Substitutions in a minibinder against a Polyporales TUDOR domain protein

The target was the hypervirulence associated protein TUDOR domain-containing protein from Polyporales, or possibly one domain of it.

Target sequence: MADKLHEGQDVSWRWGGGNAEGQVAEIIEEGKAEVTSNKGNTVSRNARGEDDPAVKITRNGNDVVKLAHELNEVKEAK

Starting binder sequence: SAMIIKKFEQLKKLQEKVEEVLLKAKKKHSHGLPELNSLDSRLSIIVDALNFIAEKDDKGLMSDEEIMKILNKKEDSLKKIKKRLEKILAMPN

The two are predicted to dock like this:
Amino acid sequence: MADKLHEGQDVSWRWGGGNAEGQVAEIIEEGKAEVTSNKGNTVSRNARGEDDPAVKITRNGNDVVKLAHELNEVKEAK
Amino acid sequence: SAMIIKKFEQLKKLQEKVEEVLLKAKKKHSHGLPELNSLDSRLSIIVDALNFIAEKDDKGLMSDEEIMKILNKKEDSLKKIKKRLEKILAMPN
Repeated sequence: MADKLHEGQDVSWRWGGGNAEGQVAEIIEEGKAEVTSNKGNTVSRNARGEDDPAVKITRNGNDVVKLAHELNEVKEAK
Repeated sequence: SAMIIKKFEQLKKLQEKVEEVLLKAKKKHSHGLPELNSLDSRLSIIVDALNFIAEKDDKGLMSDEEIMKILNKKEDSLKKIKKRLEKILAMPN
């Protein structure tokens, strides 16, 4: 089961030879999550329900869409 | 460019169909098939690549020709995934 996600939460995922990071902006349990780039290119991901929602993630680069199960929680130093 | 935007829209529609067939196949074979997990992972990698290319296009780091070449390859990959999923969906469980 996917962990509960919250808006504003720091998350990471495997990308290229390392990990990308961002913050959860929107959690979509039904329908699809969609982001549009500055040049008008659209990327989407269908939600898989409450247990594996589609997630819009903000970054210093473009926003991205991913499924919750594809994300890792970022450990925070204390 | 308008050509790249149109290609992204074509890929989005194809991807949505692939996602639909994947979920149907997973429901039909709910006891699990390793190939379904592999195809799901391949789909996720393609979506990640689309996110990456949209960013590179915004930053002007790729030519339109380079972008279209990669998008055409991703389209071919999605079509292959769809065909395999359709065969799996047709299989008795």

Every complex described here was modeled, and every binding outcome is a prediction drawn from those models rather than a measurement.

With the starting design as the parent, the first mutant was L43D, in the binder's second helix, where the leucine only grazed target R45. Predicted affinity fell sharply, and the mutant could not be placed on the target with confidence. So light a contact hardly explains the loss. The leucine may have helped hold the binder's helices together, a job that a charged aspartate would do poorly.

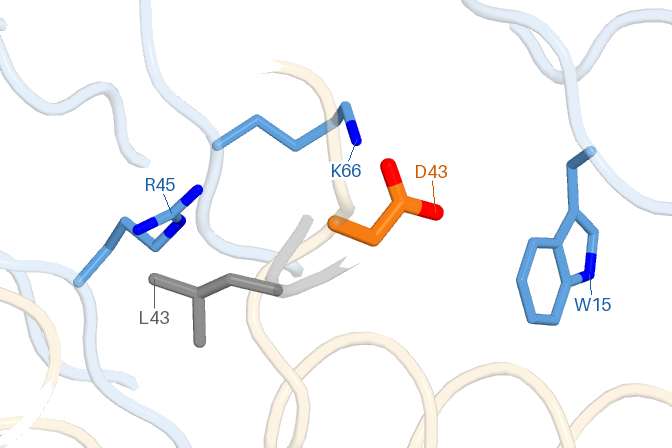
L43D overlaid on the parent's pose near target W15, R45 and K66, with the old side chain gray, the new one orange and target residues blue. Only one of the repeated predictions is pictured each time, with dashes for its possible hydrogen bonds; some don't hold up in repeat predictions, and the text doesn't count them.

F52Y added a hydroxyl to a second-helix phenylalanine that rested against target W15. Predicted binding was essentially unchanged. The tyrosine lay against the same tryptophan, and its hydroxyl apparently found nothing useful to do.

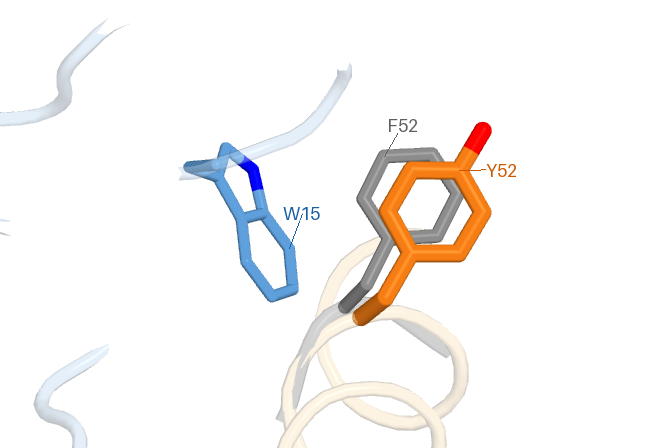
F52Y beside target W15.

One turn earlier, D48E lengthened a binder aspartate that touched target W15 and formed a salt bridge with target K66, close to the like charge of target E70. This mutant was predicted to bind more weakly. The glutamate kept the tryptophan contact but lost the salt bridge, suggesting that the extra methylene carried the carboxylate out of position.

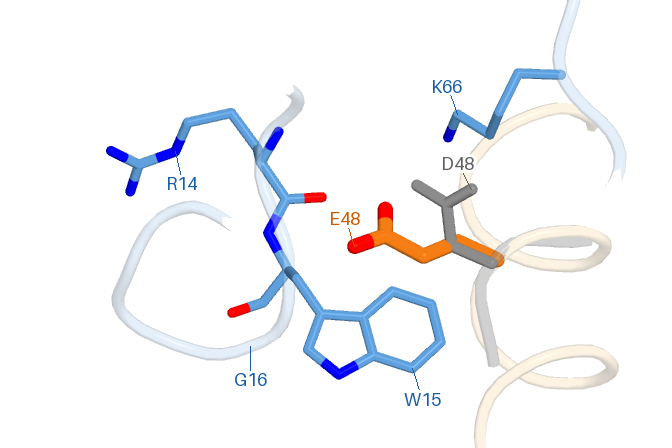
D48E with target R14, W15, G16 and K66.

S44G removed a second-helix serine side chain that hydrogen-bonded to target R45 and E70. The mutant scored about level with the parent. Glycine made only glancing contact with those residues, so the serine's hydrogen bonds were probably worth little, as is common when water can supply the same bonds.

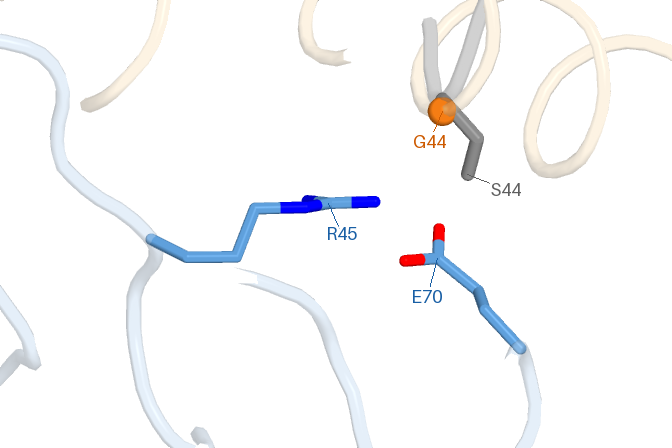
S44G with target R45 and E70.

In the binder's first helix, L23F replaced a leucine that leaned on target R48. Predicted affinity stayed about where it was. The phenylalanine made no consistent contact with the target, which implied that packing against this arginine contributed little.

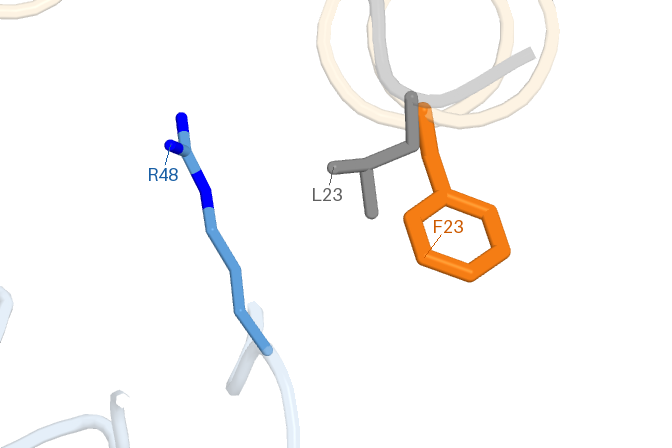
L23F beside target R48.

D48K reversed the charge of the binder aspartate that touched target W15 and paired with target K66. It was predicted to destabilize the complex severely, and no reliable binding geometry emerged. A lysine would face another lysine here, and any attraction to target E70 seemed not to compensate. Together with D48E, this pointed to a need for both negative charge and short reach.

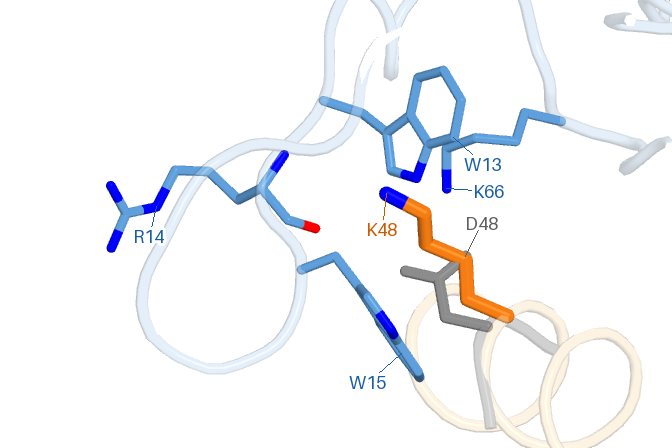
D48K overlaid on the parent's pose, with target W13, R14, W15 and K66.

A49G changed the next residue of the binder, an alanine with no persistent target contact. The mutant was inferior by the score. Glycine made no contact either, although binder D48 and A54 gained backbone hydrogen bonds to target W15 and N62, respectively, and binder D58 gained packing against N62. Those gains do not explain a loss, but glycine's tendency to loosen a helix might.

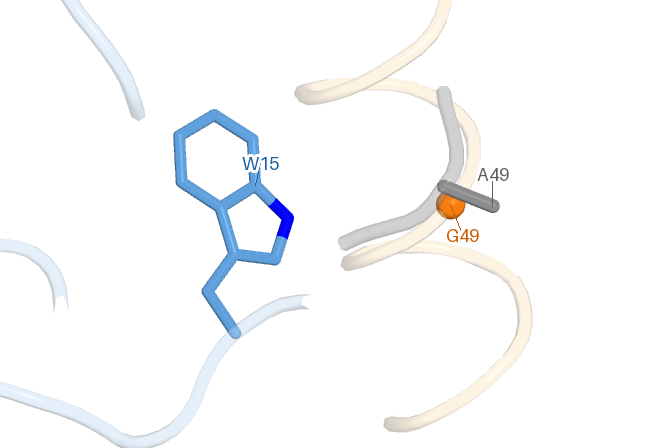
A49G near target W15.

N51T put a β-branched residue in place of a second-helix asparagine that lay against target V64 and hydrogen-bonded to the backbone of target V65. The prediction scarcely moved. Threonine kept the V64 contact without the hydrogen bond, and binder F8 and L50 both lost their packing on target V43. The contacts did not reveal why these losses were tolerated.

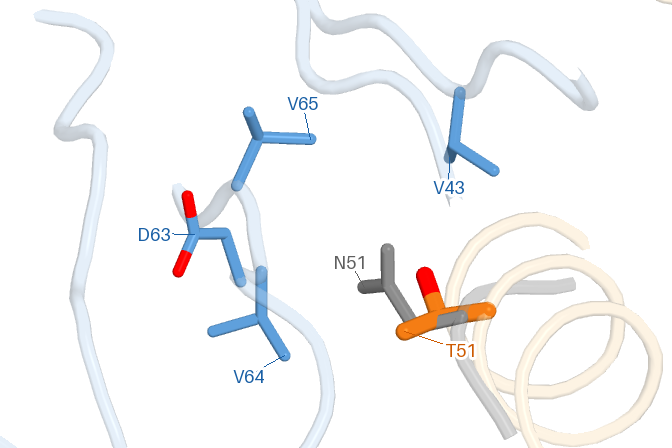
N51T with target V43, D63, V64 and V65.

E16F exchanged a first-helix glutamate, the salt-bridge partner of target K32, for an aromatic residue. Predicted affinity fell. The ring settled against target N46, and binder A54 picked up a backbone hydrogen bond to target N62. Neither seemed to repay the loss of the charge pair on this polar stretch of the target.

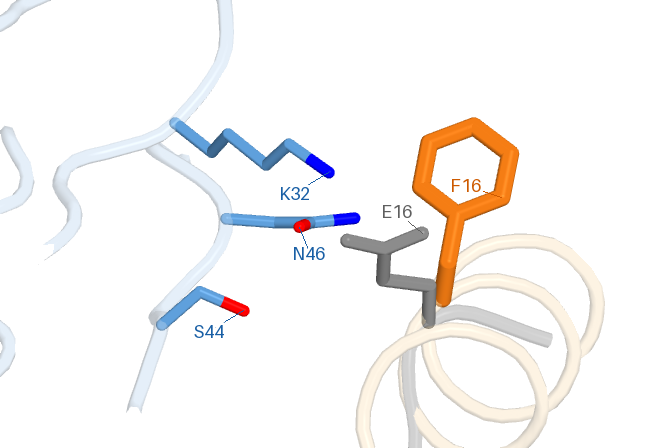
E16F with target K32, S44 and N46.

Near the binder's N terminus, I4T replaced an isoleucine that just brushed target N41. This mutant was predicted to bind about as tightly as the parent. The threonine formed a hydrogen bond to N41, which may have offset whatever was lost with the larger hydrophobic side chain.

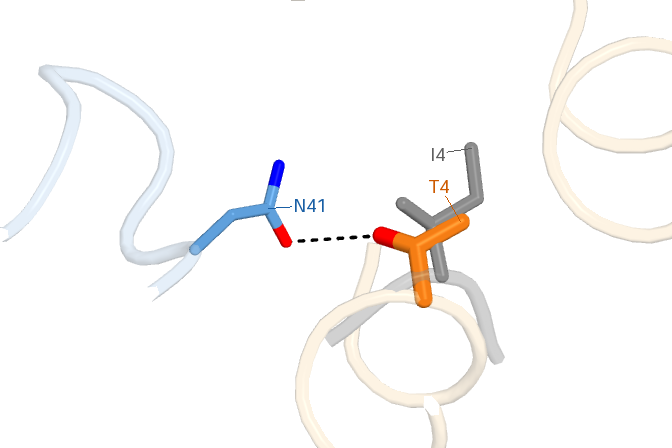
I4T beside target N41.

I4V shortened the same isoleucine, at the fringe of target N41, by one carbon. The mutant was predicted to bind more weakly. Valine still only skimmed N41. Farther along the helix, binder E9 and E16 gained hydrogen bonds to target T42 and S44, respectively, while binder E19 gained packing on target R45 and lost a hydrogen bond to target N46. Perhaps valine gave up some bulk without threonine's compensating bond, but these mixed changes offered no clear cause.

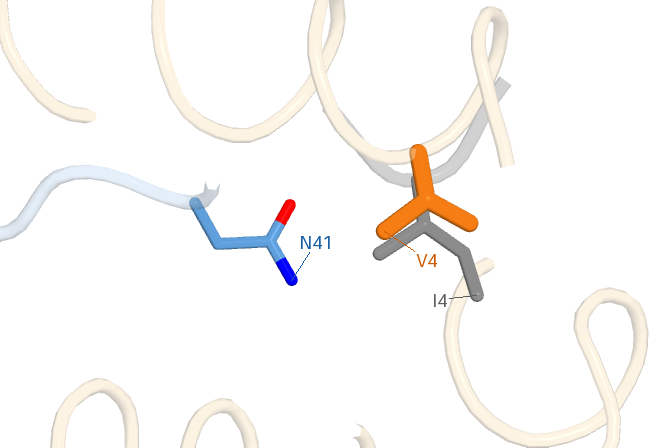
I4V beside target N41.

F52V replaced the binder's aromatic ring against target W15 with a small branched side chain. Predicted affinity rose, and this mutant became the parent. Valine still packed on the tryptophan, so the list of partners did not explain the gain. Since phenylalanine and tyrosine had been equivalent, a compact group may simply have fitted beside the indole more easily than either ring.

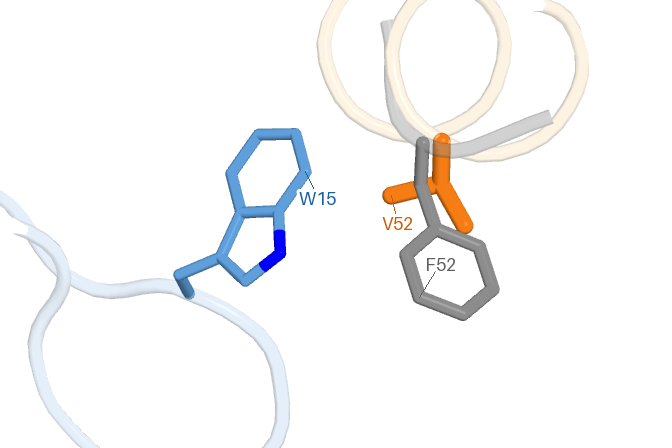
F52V beside target W15.

On the new parent carrying V52, D40K reversed the charge of a second-helix aspartate that formed a salt bridge with target R48. The mutant was far inferior by the score, and its position on the target was uncertain. The likely cause was the exchange of an attraction for a repulsion, in a region that also held target R45.

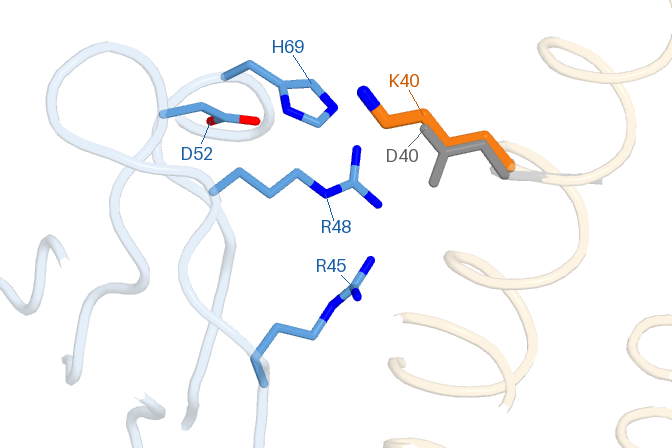
D40K overlaid on the parent's pose, with target R45, R48, D52 and H69.

S44H introduced an imidazole where the binder's serine hydrogen-bonded to target R45 and E70. Predicted affinity dropped steeply. The histidine pressed against E70 and made neither bond, while in the first helix binder I5 lost contact with target G40 and binder F8 with target V43. Glycine had given up the same hydrogen bonds at no evident cost, so bulk was the more likely problem, with the ring perhaps shifting the whole binder.

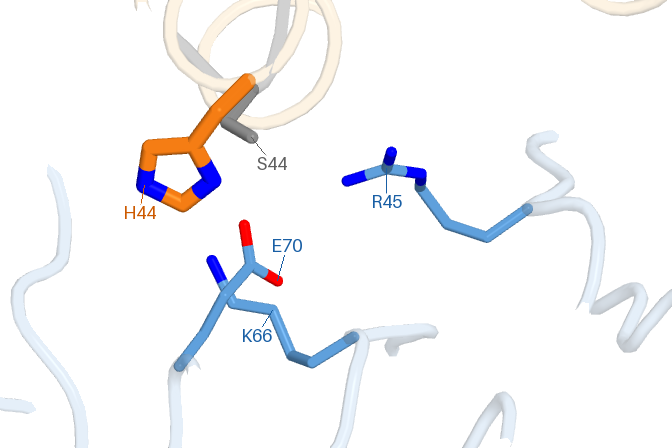
S44H with target R45, K66 and E70.

D58E lengthened an aspartate at the far end of the binder's second helix. The aspartate hydrogen-bonded to target S37 and N62 and to the backbone of target N38 and K39, and it nestled against S37 and N38. The substitution was predicted to destabilize the complex. Glutamate touched and hydrogen-bonded to N38 alone. With the charge unchanged, the loss probably came from a carboxylate that reached too far to sit among the loop's hydrogen-bond donors.

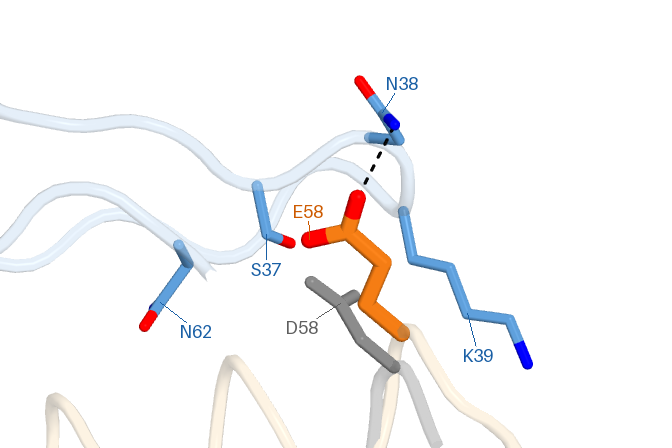
D58E with target S37, N38, K39 and N62.

I4V was then made in the V52 background, where the binder's isoleucine again had only marginal contact with target N41. As before, the mutant was inferior by the score. Valine kept that faint contact, and this time the rest of the interface did not change. The rearrangements seen earlier were therefore unlikely to be the whole cause, and valine's smaller size or lower helix propensity may have mattered.

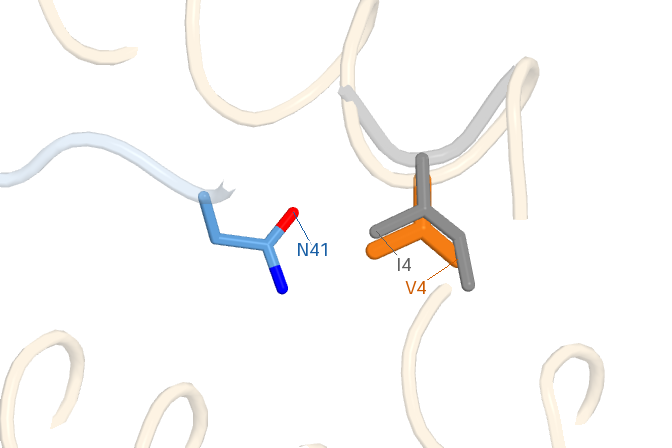
I4V in the V52 background, beside target N41.

E16K placed a positive charge where the binder's glutamate paired with target K32. The mutant was predicted to bind much more weakly, and modeling gave no trustworthy arrangement of the complex. Removing the charge with phenylalanine had been costly and reversing it was more so, as expected if the interaction with K32 was mainly electrostatic.

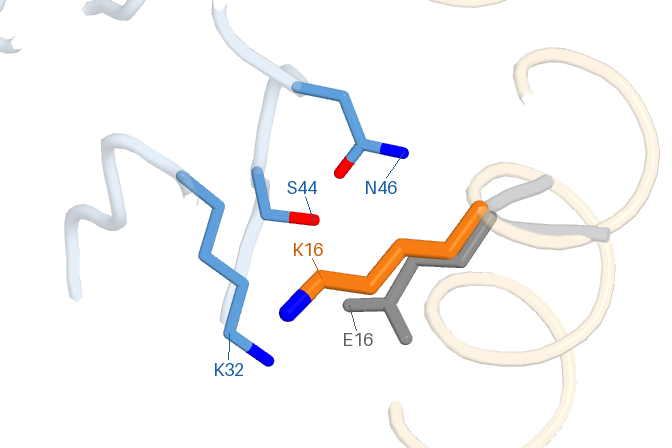
E16K overlaid on the parent's pose, with target K32, S44 and N46.

N51H changed the binder asparagine that, in the V52 parent, lay against target W15, V43 and V64. The substitution was predicted to stabilize the complex, and it was carried forward with F52V. Histidine kept those contacts and added both packing on target V65 and a hydrogen bond to its backbone. A flat ring with polar nitrogens plausibly suited a hydrophobic patch bordered by an accessible strand backbone, filling it more completely than asparagine or threonine while still forming a hydrogen bond.

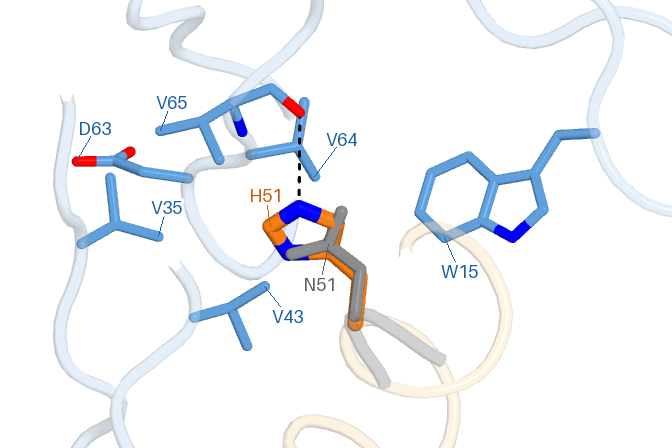
N51H with target W15, V35, V43, D63, V64 and V65.

In the parent carrying H51 and V52, D40E extended the binder aspartate that paired with target R48. Predicted affinity fell. The glutamate kept the salt bridge but came close to the like charge of target D52. Binder S44 also lost its hydrogen bond to target R45, while binder E19 gained one to target N46. Given how little S44G had mattered, the new repulsion seemed the likelier cause.

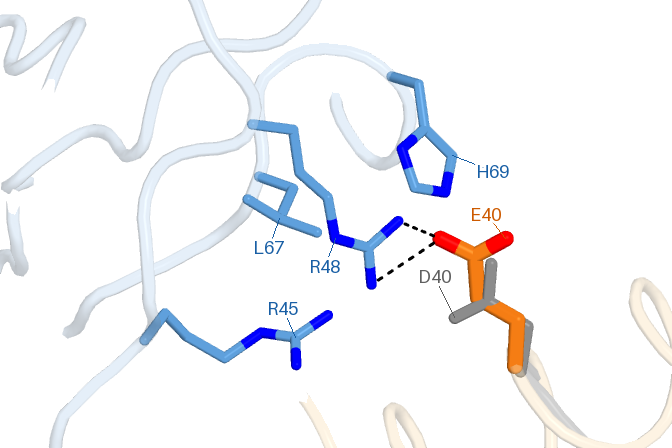
D40E with target R45, R48, L67 and H69.

The best design was thus F52V+N51H. It was far superior to the starting binder by the score, and its interface was predicted with confidence.

Final binder sequence: SAMIIKKFEQLKKLQEKVEEVLLKAKKKHSHGLPELNSLDSRLSIIVDALHVIAEKDDKGLMSDEEIMKILNKKEDSLKKIKKRLEKILAMPN

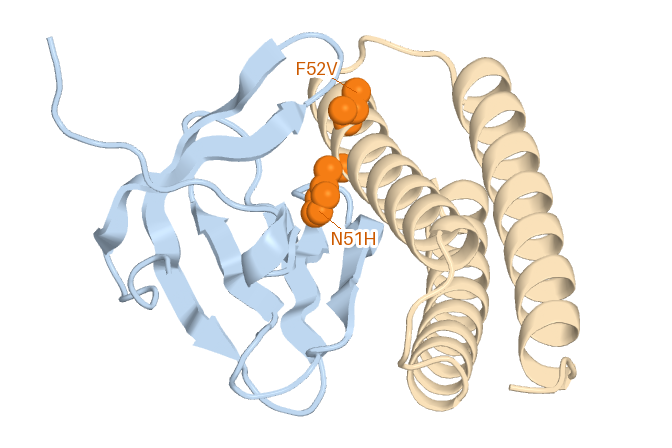
The whole final complex, with the target pale blue, the binder pale orange and the substituted side chains H51 and V52 as orange spheres.

Taken together, the predictions favored a binder that met this target's basic and polar surface with well-placed carboxylates. Binder E16 paired with target K32, D40 with target R48 and D48 with target K66, and lysine at any of these binder positions was heavily penalized. Length mattered as well as charge. Aspartate was preferred to glutamate at binder positions 40 and 48, and also at 58, where it fitted against target S37, N38, K39 and N62.

At the hydrophobic patch formed by target W15, V43, V64 and V65, the predictions favored histidine at binder position 51, able both to pack and to bond to the backbone, and a compact valine over an aromatic ring at 52. Other binder residues contributed to the modeled interface but were never substituted, including F8 and L50 against target V43 and the salt bridges from K12, E19, E55 and D57 to target E34, R45, R59 and K39, respectively.

Binder position 23 tolerated phenylalanine, and position 44 did best with a small residue. Even positions with little target contact mattered, with leucine preferred at 43, alanine at 49 and isoleucine or threonine at 4. Beyond reversing or lengthening the key carboxylates, the changes to avoid, by these predictions, were an aromatic ring at 16, a bulky one at 44, aspartate at 43, glycine at 49 and valine at 4.